Antibody Fv variants against Rhizobium johnstonii RL4503

The antibody Fv covers a set of strands and adjoining loops on the UPF0235 protein RL4503 from Rhizobium johnstonii, a surface that mixes hydrophobic, basic and acidic side chains. All structures and binding changes described here are computational predictions, not observations.

Target sequence: MSSPWSLFDDHLRLAVRLTPNGGRDALDGIEADGEGEAFLKARVTAVPEKGKANKALMLLIAKSLRIPKSSVSLVSGETARKKILRIDGDPEDLVKKLEIFLG

Starting Fv: VH: EVQLVQSGAEVKKPGESLKISCKGSGYTPIIKIIGWVRQMPGKGLEWMGIIYMESGETRYSPSFQGQVTISADKSITTAYLQWSSLKASDTAMYYCARIIANFGVLIFDLWGQGTLVTVSS VL: DIVMTQTPLSSPVTLGQPASISCRSSQSLLNRNSLQSLSWLQQRPGQPPRLLIYDASYRHSGVPDRFSGSGAGTDFTLKISRVEAEDVGVYYCMQSYQGRPTFGGGTKVEIK

In silico complex, binder last:
């Protein structure tokens, strides 16, 4: 199974499927789509208006990984459920943090 | 620092075989996919094919399918480009590149120094 | 295969002035993950290619901020805000949509 991230020398990219207007802010594990591409499931309570859900997602990711919110940014999927995030930092450290969360 | 180091220049005659190499070096390199690119003298870049280092799976450009063999030895992080019978038209610079698979986009982010192959009578 | 057309073929530029290079693809490069499958490469005289921009607009690590990429779909642009002597070389766009890379024909940037 592929991982939901792609590693660069100074950051990683993370595939996320976001459900806005949910019951709580949560990261709900990894699934694969029908093409076999993996993604991290996320829910936020924020509504999907004016980027509110996207901002809540990025804050949730930063909080969950204990990293600065400024190191998380949106790469693609501004209006789509499937999003690609960029997370700045040492990719080895970031993968370790993600694996602890998932493990 | 991660580098791709290619084997040295080659001078060959038509009909001879040749195998050139591309080796990843440096601290803990993440090298999962290597691609090969040809540049004929004074011309642009042409994608030849790629190899997935872990599985050995290859994918060739239609123009190069059956013309070259791409292989790898993952134990030494080395990819190879090989001809069974060189032609004068194979005279070119050959580059290898690391490829990052980024959610359906291939990013050629690190390039070797090139191997000049000269094929003449 | 996807045809990549670059214009101009040659771009002589006064030192310190901007340069703009255009790349057009024969079909959309927007993929299922909402990424633009386009990169820009620089090849200085006698050197291997070097990655400048990926995903149409993302500057690769170590690339000066005078380089920027823009565009979407079938039309893409590389800009150099202030051309320096070391920017002389040939610039290529490259698409990798569905894993089959093809390159533009190149644009030569030179100081006039």

Numbering is sequential along each chain. Binder residues are marked heavy or light; all others belong to the target. Each variant is built on and compared with the incumbent, the best design so far.

Variant 1 changes heavy Ile30, which grazes target Leu7, to Arg, and light Tyr58, which rests on Val75 and hydrogen-bonds to its backbone, to Phe. Computed binding goes up, and both substitutions are kept. The arginine forms salt bridges with Asp9 and Glu92, while the phenylalanine retains only the packing. Charge pairing may help, but neither substitution is tested alone.

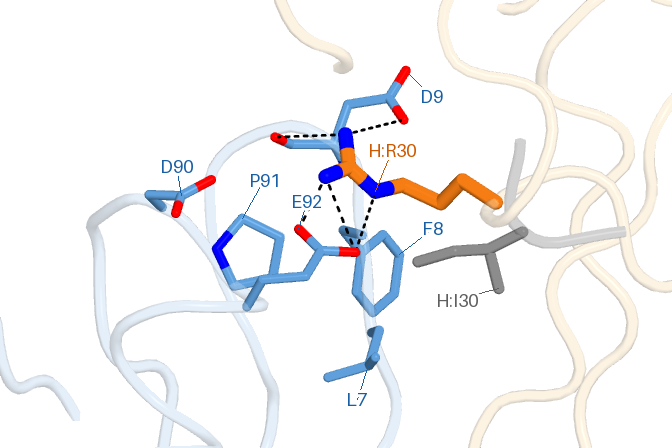
Heavy Ile30 to Arg near Asp9 and Glu92, with the old side chain gray, the new orange and target residues blue. Throughout, dashed lines are the polar contacts of just the one model drawn; the text counts only contacts that most of the models share.

Variant 2 changes heavy Ile100, against target Phe8, to Leu, and light Ser34, loosely beside Ser76 and Gly77, to Gly. Predicted binding is unchanged, so the incumbent stays. Leucine also covers Phe8, suggesting that either aliphatic shape suits the ring.

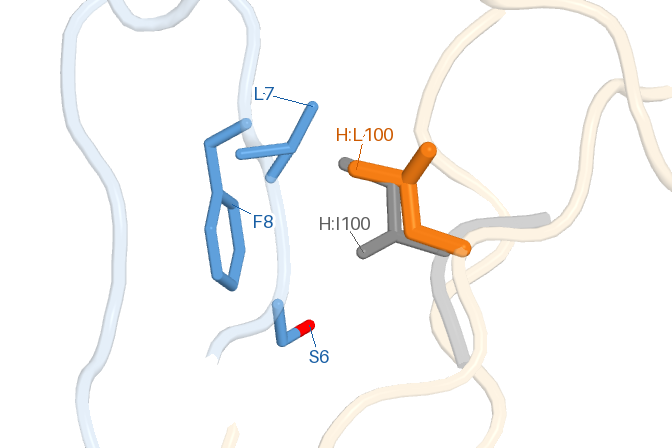
Heavy Ile100 to Leu beside target Phe8.

Variant 3 combines heavy Ile100 to Tyr, light Arg32 to Asn and light Tyr54 to Val. The original residues respectively contact Phe8, pair with Asp33 and Glu37, and lie against Phe8 and Arg13. Computed binding goes down sharply. The new tyrosine hydrogen-bonds to Asp9, but the shorter light-chain residues give up salt bridges and aromatic packing, which probably matters more.

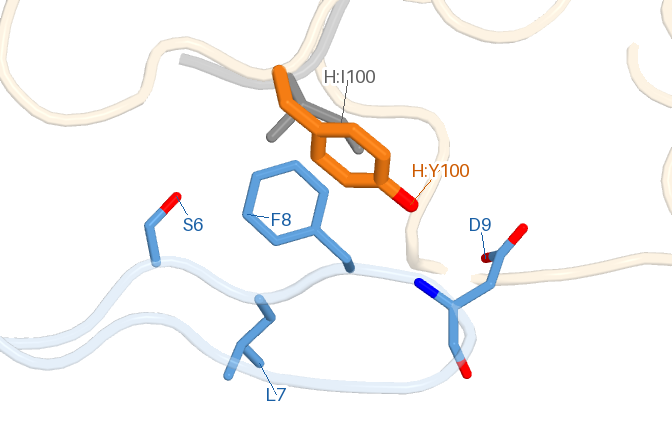
Heavy Ile100 to Tyr with target Leu7, Phe8 and Asp9.

Variant 4 changes heavy Arg98 (paired with Asp9) to Gln, heavy Ile100 (on Phe8) to Met and heavy Asn102 (on Phe8 and Arg13) to Glu. The set is predicted to be strongly deleterious. Methionine preserves the packing and glutamate pairs with Arg13, but glutamine makes no stable contact and heavy Arg30 loses its salt bridges. Removing positive charge near Asp9 is a likely cause.

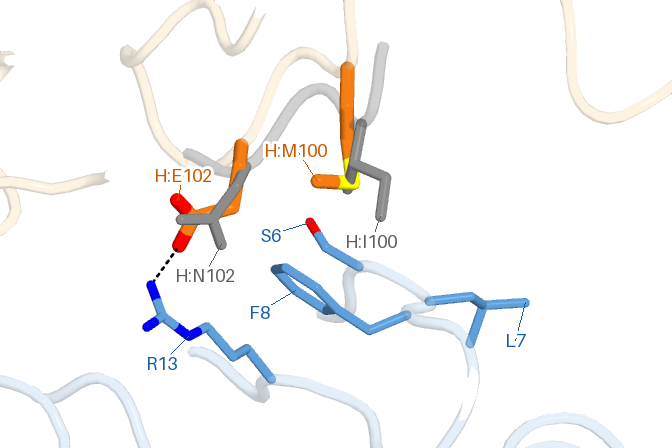
Heavy Asn102 to Glu and heavy Ile100 to Met near target Phe8 and Arg13.

Variant 5 takes heavy Arg30 (bridging Asp9 and Glu92) to Trp, light Tyr54 (on Phe8 and Arg13) to Val and light Ser61 (hydrogen-bonded to Asp10) to Asp. It is far inferior by the score. Tryptophan lies against Leu7, Pro91 and Glu92, and aspartate pairs with Arg86 but sits close to acidic Asp10. That repulsion and valine's failure to reach Phe8 may both contribute.

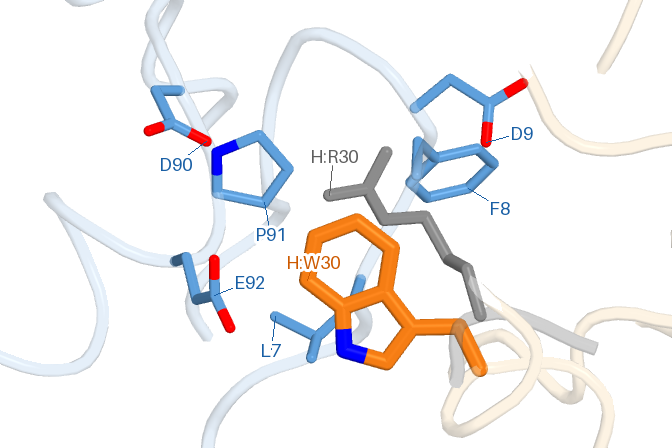
Heavy Arg30 to Trp near target Leu7, Pro91 and Glu92.

Variant 6 changes heavy Arg30, the partner of Asp9 and Glu92, to Ala, and light Phe58, on Val75, to Thr. The pair is predicted to be neutral and is not kept. Both smaller residues nearly lose contact, so the contacts do not explain this tolerance, which cautions against crediting the salt bridges for variant 1.

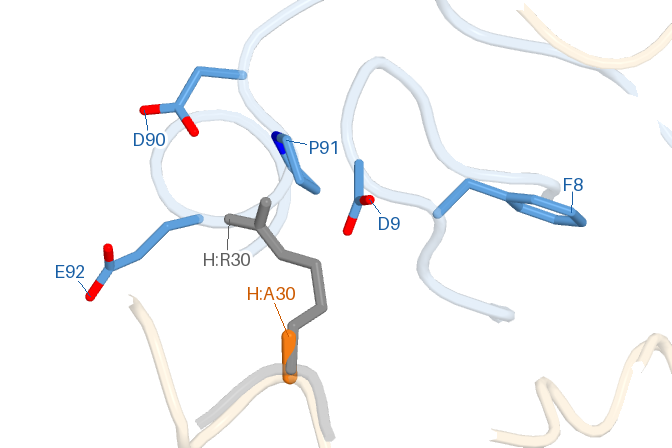
Heavy Arg30 to Ala near target Asp9 and Glu92.

Variant 7 changes heavy Ile100 (on Phe8) to Leu, heavy Asn102 (on Phe8 and Arg13) to Ser and light Asn33 (hydrogen-bonded to Glu37, Lys82 and Ser76) to Lys. Together these are expected to enhance affinity, and the variant becomes the incumbent. Leucine stays on Phe8, serine hydrogen-bonds to both Ser6 and Arg13, and lysine forms a salt bridge with Glu37. The new polar contacts plausibly share the credit.

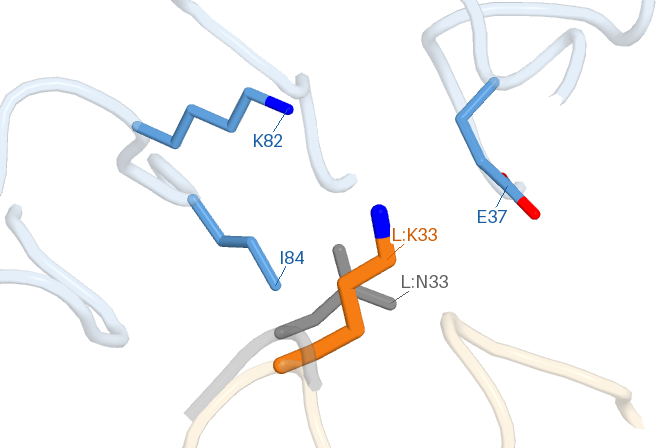
Light Asn33 to Lys with target Glu37, Lys82 and Ile84.

Variant 8 returns heavy Leu100, on Phe8, to Ile and changes heavy Ala101, which brushes Ser6, to Leu. Computed binding holds level, and neither is adopted. Both positions keep their contacts, consistent with some freedom in side-chain shape.

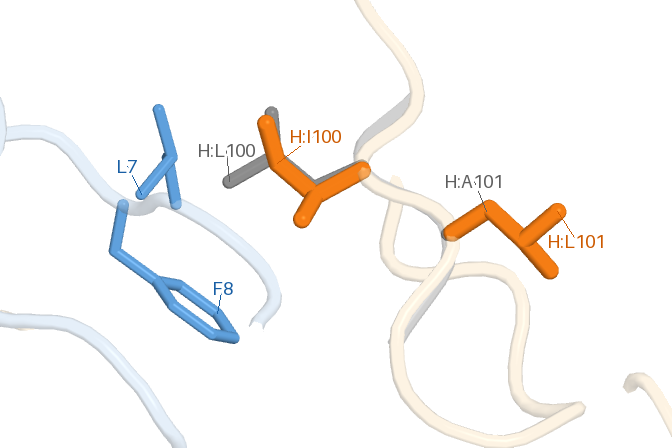
Heavy Leu100 to Ile and heavy Ala101 to Leu near target Leu7 and Phe8.

Variant 9 changes heavy Ala101 (brushing Ser6) to Leu, light Lys33 (paired with Glu37) back to Asn and light Ser57 (without stable contact) to Lys. Predicted binding is slightly improved, and all three carry forward. Asparagine hydrogen-bonds to Glu37 and Lys82 and touches Ile84, while neighboring light Arg32 regains salt bridges with Asp33 and Glu37. The other substitutions add no contacts, so this loop may account for the small gain.

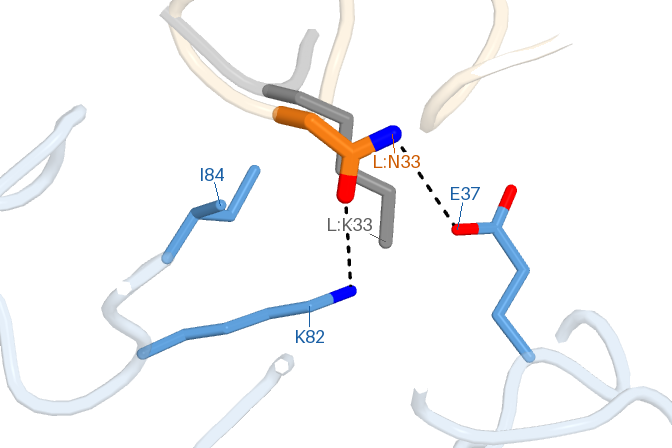
Light Lys33 to Asn with target Glu37, Lys82 and Ile84.

Variant 10 changes heavy Ser102, hydrogen-bonded to Ser6 and Arg13, to Thr, and light Ser34, grazing Ser76, to Gly. The predicted effect is neutral, leaving the incumbent in place. Threonine keeps both hydrogen bonds, presumably because it also carries a hydroxyl.

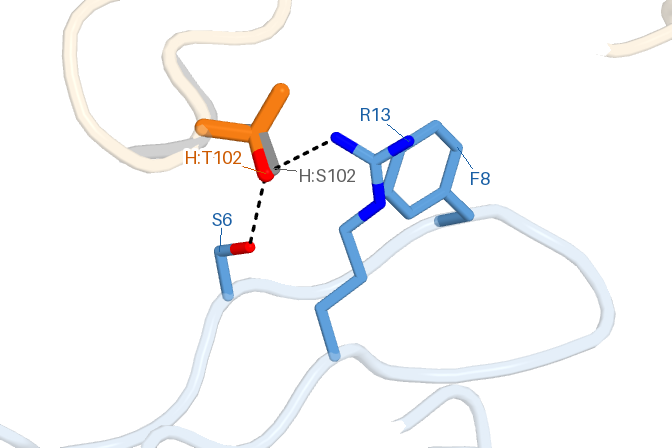
Heavy Ser102 to Thr with target Ser6, Phe8 and Arg13.

Variant 11 changes light Arg32 (bridging Asp33 and Glu37) to Lys, light Ser34 (near Ser76) to Gly and light Asp55 (paired with Arg13) to Glu. Predicted binding is reduced, although every charge is conserved. Lysine pairs only with Glu35, and while glutamate still holds Arg13, heavy Phe103 loses contact with Trp5 and Leu14. Side-chain geometry appears to matter beyond charge.

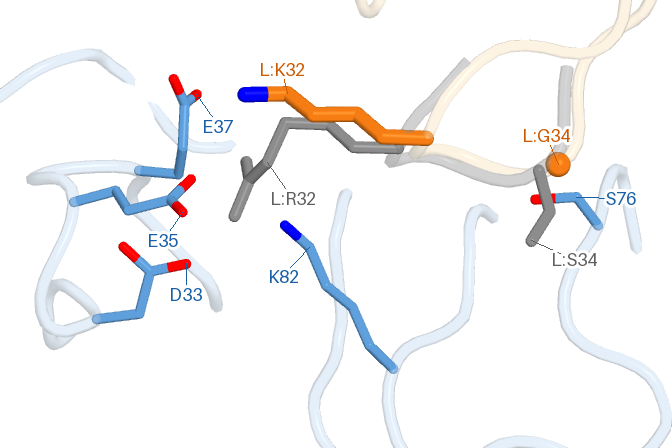
Light Arg32 to Lys and light Ser34 to Gly near target Asp33, Glu35, Glu37 and Ser76.

Variant 12 takes light Ser34, grazing Ser76, to Asn, and light Ser61, hydrogen-bonded to Asp10, to Lys. It is about equal by the score and is set aside. Asparagine stays peripheral, and lysine pairs with Asp9, a gain perhaps offset by the lost hydrogen bond between light Asn33 and Glu37.

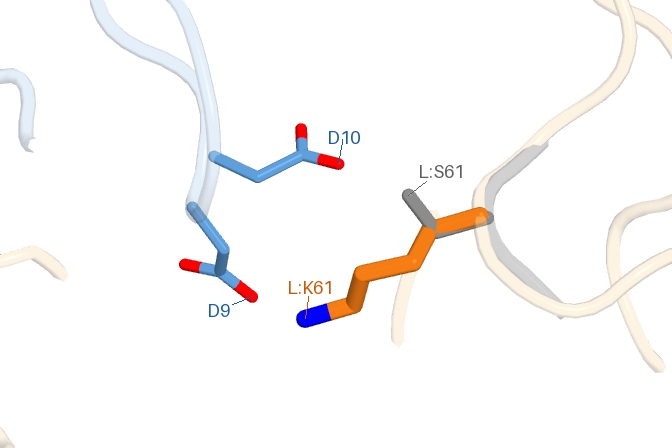
Light Ser61 to Lys near target Asp9 and Asp10.

Variant 13 changes heavy Glu57 (without stable contact) to Asp, light Asn33 (hydrogen-bonded to Glu37, Lys82 and Ser76) to Tyr and light Asp55 (paired with Arg13) to Glu. The combination is expected to reduce affinity. Tyrosine keeps Glu37 and Ser76 but loses Lys82. Heavy Phe103 again leaves Trp5, possibly an indirect effect of the longer acid at Arg13.

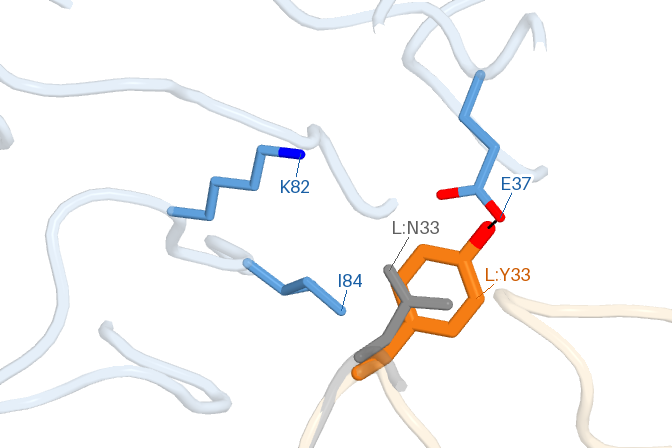
Light Asn33 to Tyr with target Glu37, Lys82 and Ile84.

Variant 14 changes heavy Arg30 and heavy Arg98, both paired with Asp9 and the former also with Glu92, to Asn, and heavy Leu100, on Phe8, to Tyr. Computed binding goes down steeply. Tyrosine reaches Leu7 and the Asp9 backbone, but both asparagines largely disengage. As in variant 4, leaving Asp9 without a positive partner is the likely cost.

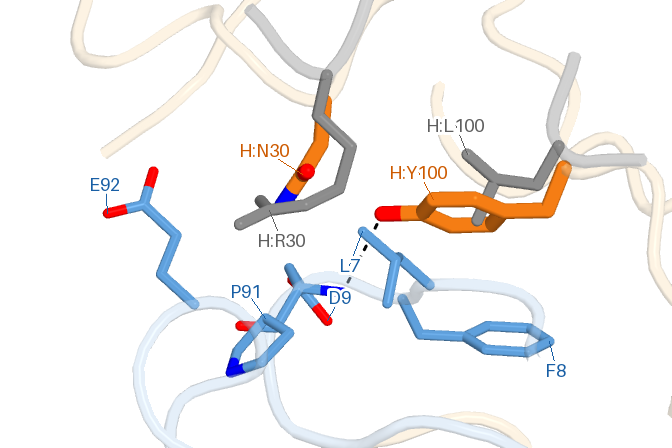
Heavy Arg30 to Asn and heavy Leu100 to Tyr near target Phe8, Asp9 and Glu92.

Variant 15 changes light Arg32 (bridging Asp33 and Glu37) to Lys, light Asn33 (hydrogen-bonded to Glu37, Lys82 and Ser76) to His and light Asp55 (paired with Arg13) to Glu. This is predicted to be deleterious. Lysine pairs with Glu35 and Glu37 but not Asp33, and histidine loses the bonds to Glu37 and Lys82. Glutamate keeps its salt bridge, yet heavy Phe103 loses Trp5 and Leu14, again suggesting disturbed packing.

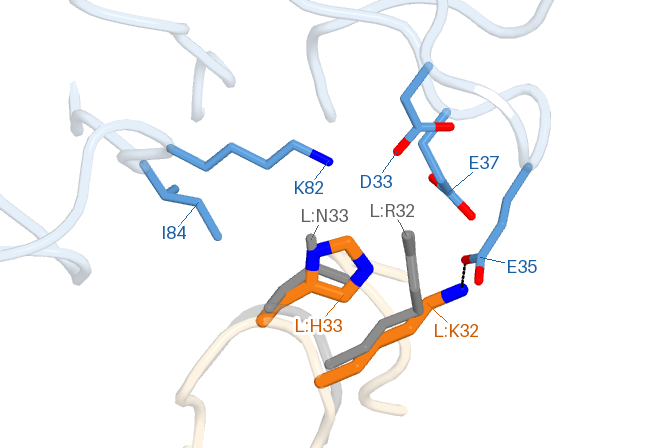
Light Arg32 to Lys and light Asn33 to His near target Asp33, Glu35, Glu37 and Lys82.

The best design overall is variant 9, with a confidently modelled interface and predicted binding greatly improved over the start. It carries heavy Ile30 to Arg, heavy Ile100 to Leu, heavy Ala101 to Leu, heavy Asn102 to Ser, light Ser57 to Lys and light Tyr58 to Phe.

Final Fv: VH: EVQLVQSGAEVKKPGESLKISCKGSGYTPRIKIIGWVRQMPGKGLEWMGIIYMESGETRYSPSFQGQVTISADKSITTAYLQWSSLKASDTAMYYCARILLSFGVLIFDLWGQGTLVTVSS VL: DIVMTQTPLSSPVTLGQPASISCRSSQSLLNRNSLQSLSWLQQRPGQPPRLLIYDAKFRHSGVPDRFSGSGAGTDFTLKISRVEAEDVGVYYCMQSYQGRPTFGGGTKVEIK

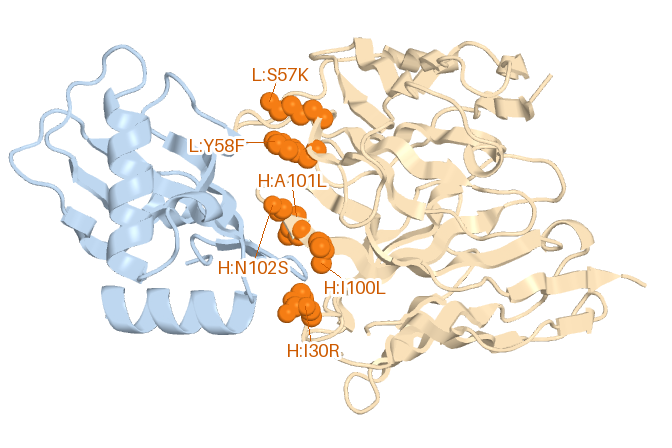
The final complex, with the target pale blue, the binder pale orange and side chains that differ from the start as orange spheres.

The predictions favor a hydrophobic center bordered by matched charges. Target Phe8 takes Leu or Ile at heavy 100, together with heavy Ile107 and aromatic light Tyr54. Heavy Phe103, never varied, covers the patch around Trp5, Leu14 and Ile84. Around this center, the favored partners are heavy Arg98 for Asp9, light Arg32 for Asp33 and Glu37, Asn or Lys at light 33 for Glu37, and light Asp55 plus a small hydroxyl residue at heavy 102 for Arg13. Heavy Arg30 adds salt bridges but appears replaceable, and light 34 is tolerant.

The predictions disfavor designs that remove heavy Arg98, shrink light Tyr54, put Tyr at heavy 100, replace light Arg32, place a ring at light 33 or lengthen light Asp55 to Glu. Each of these occurs only alongside other substitutions, so its individual cost remains an inference.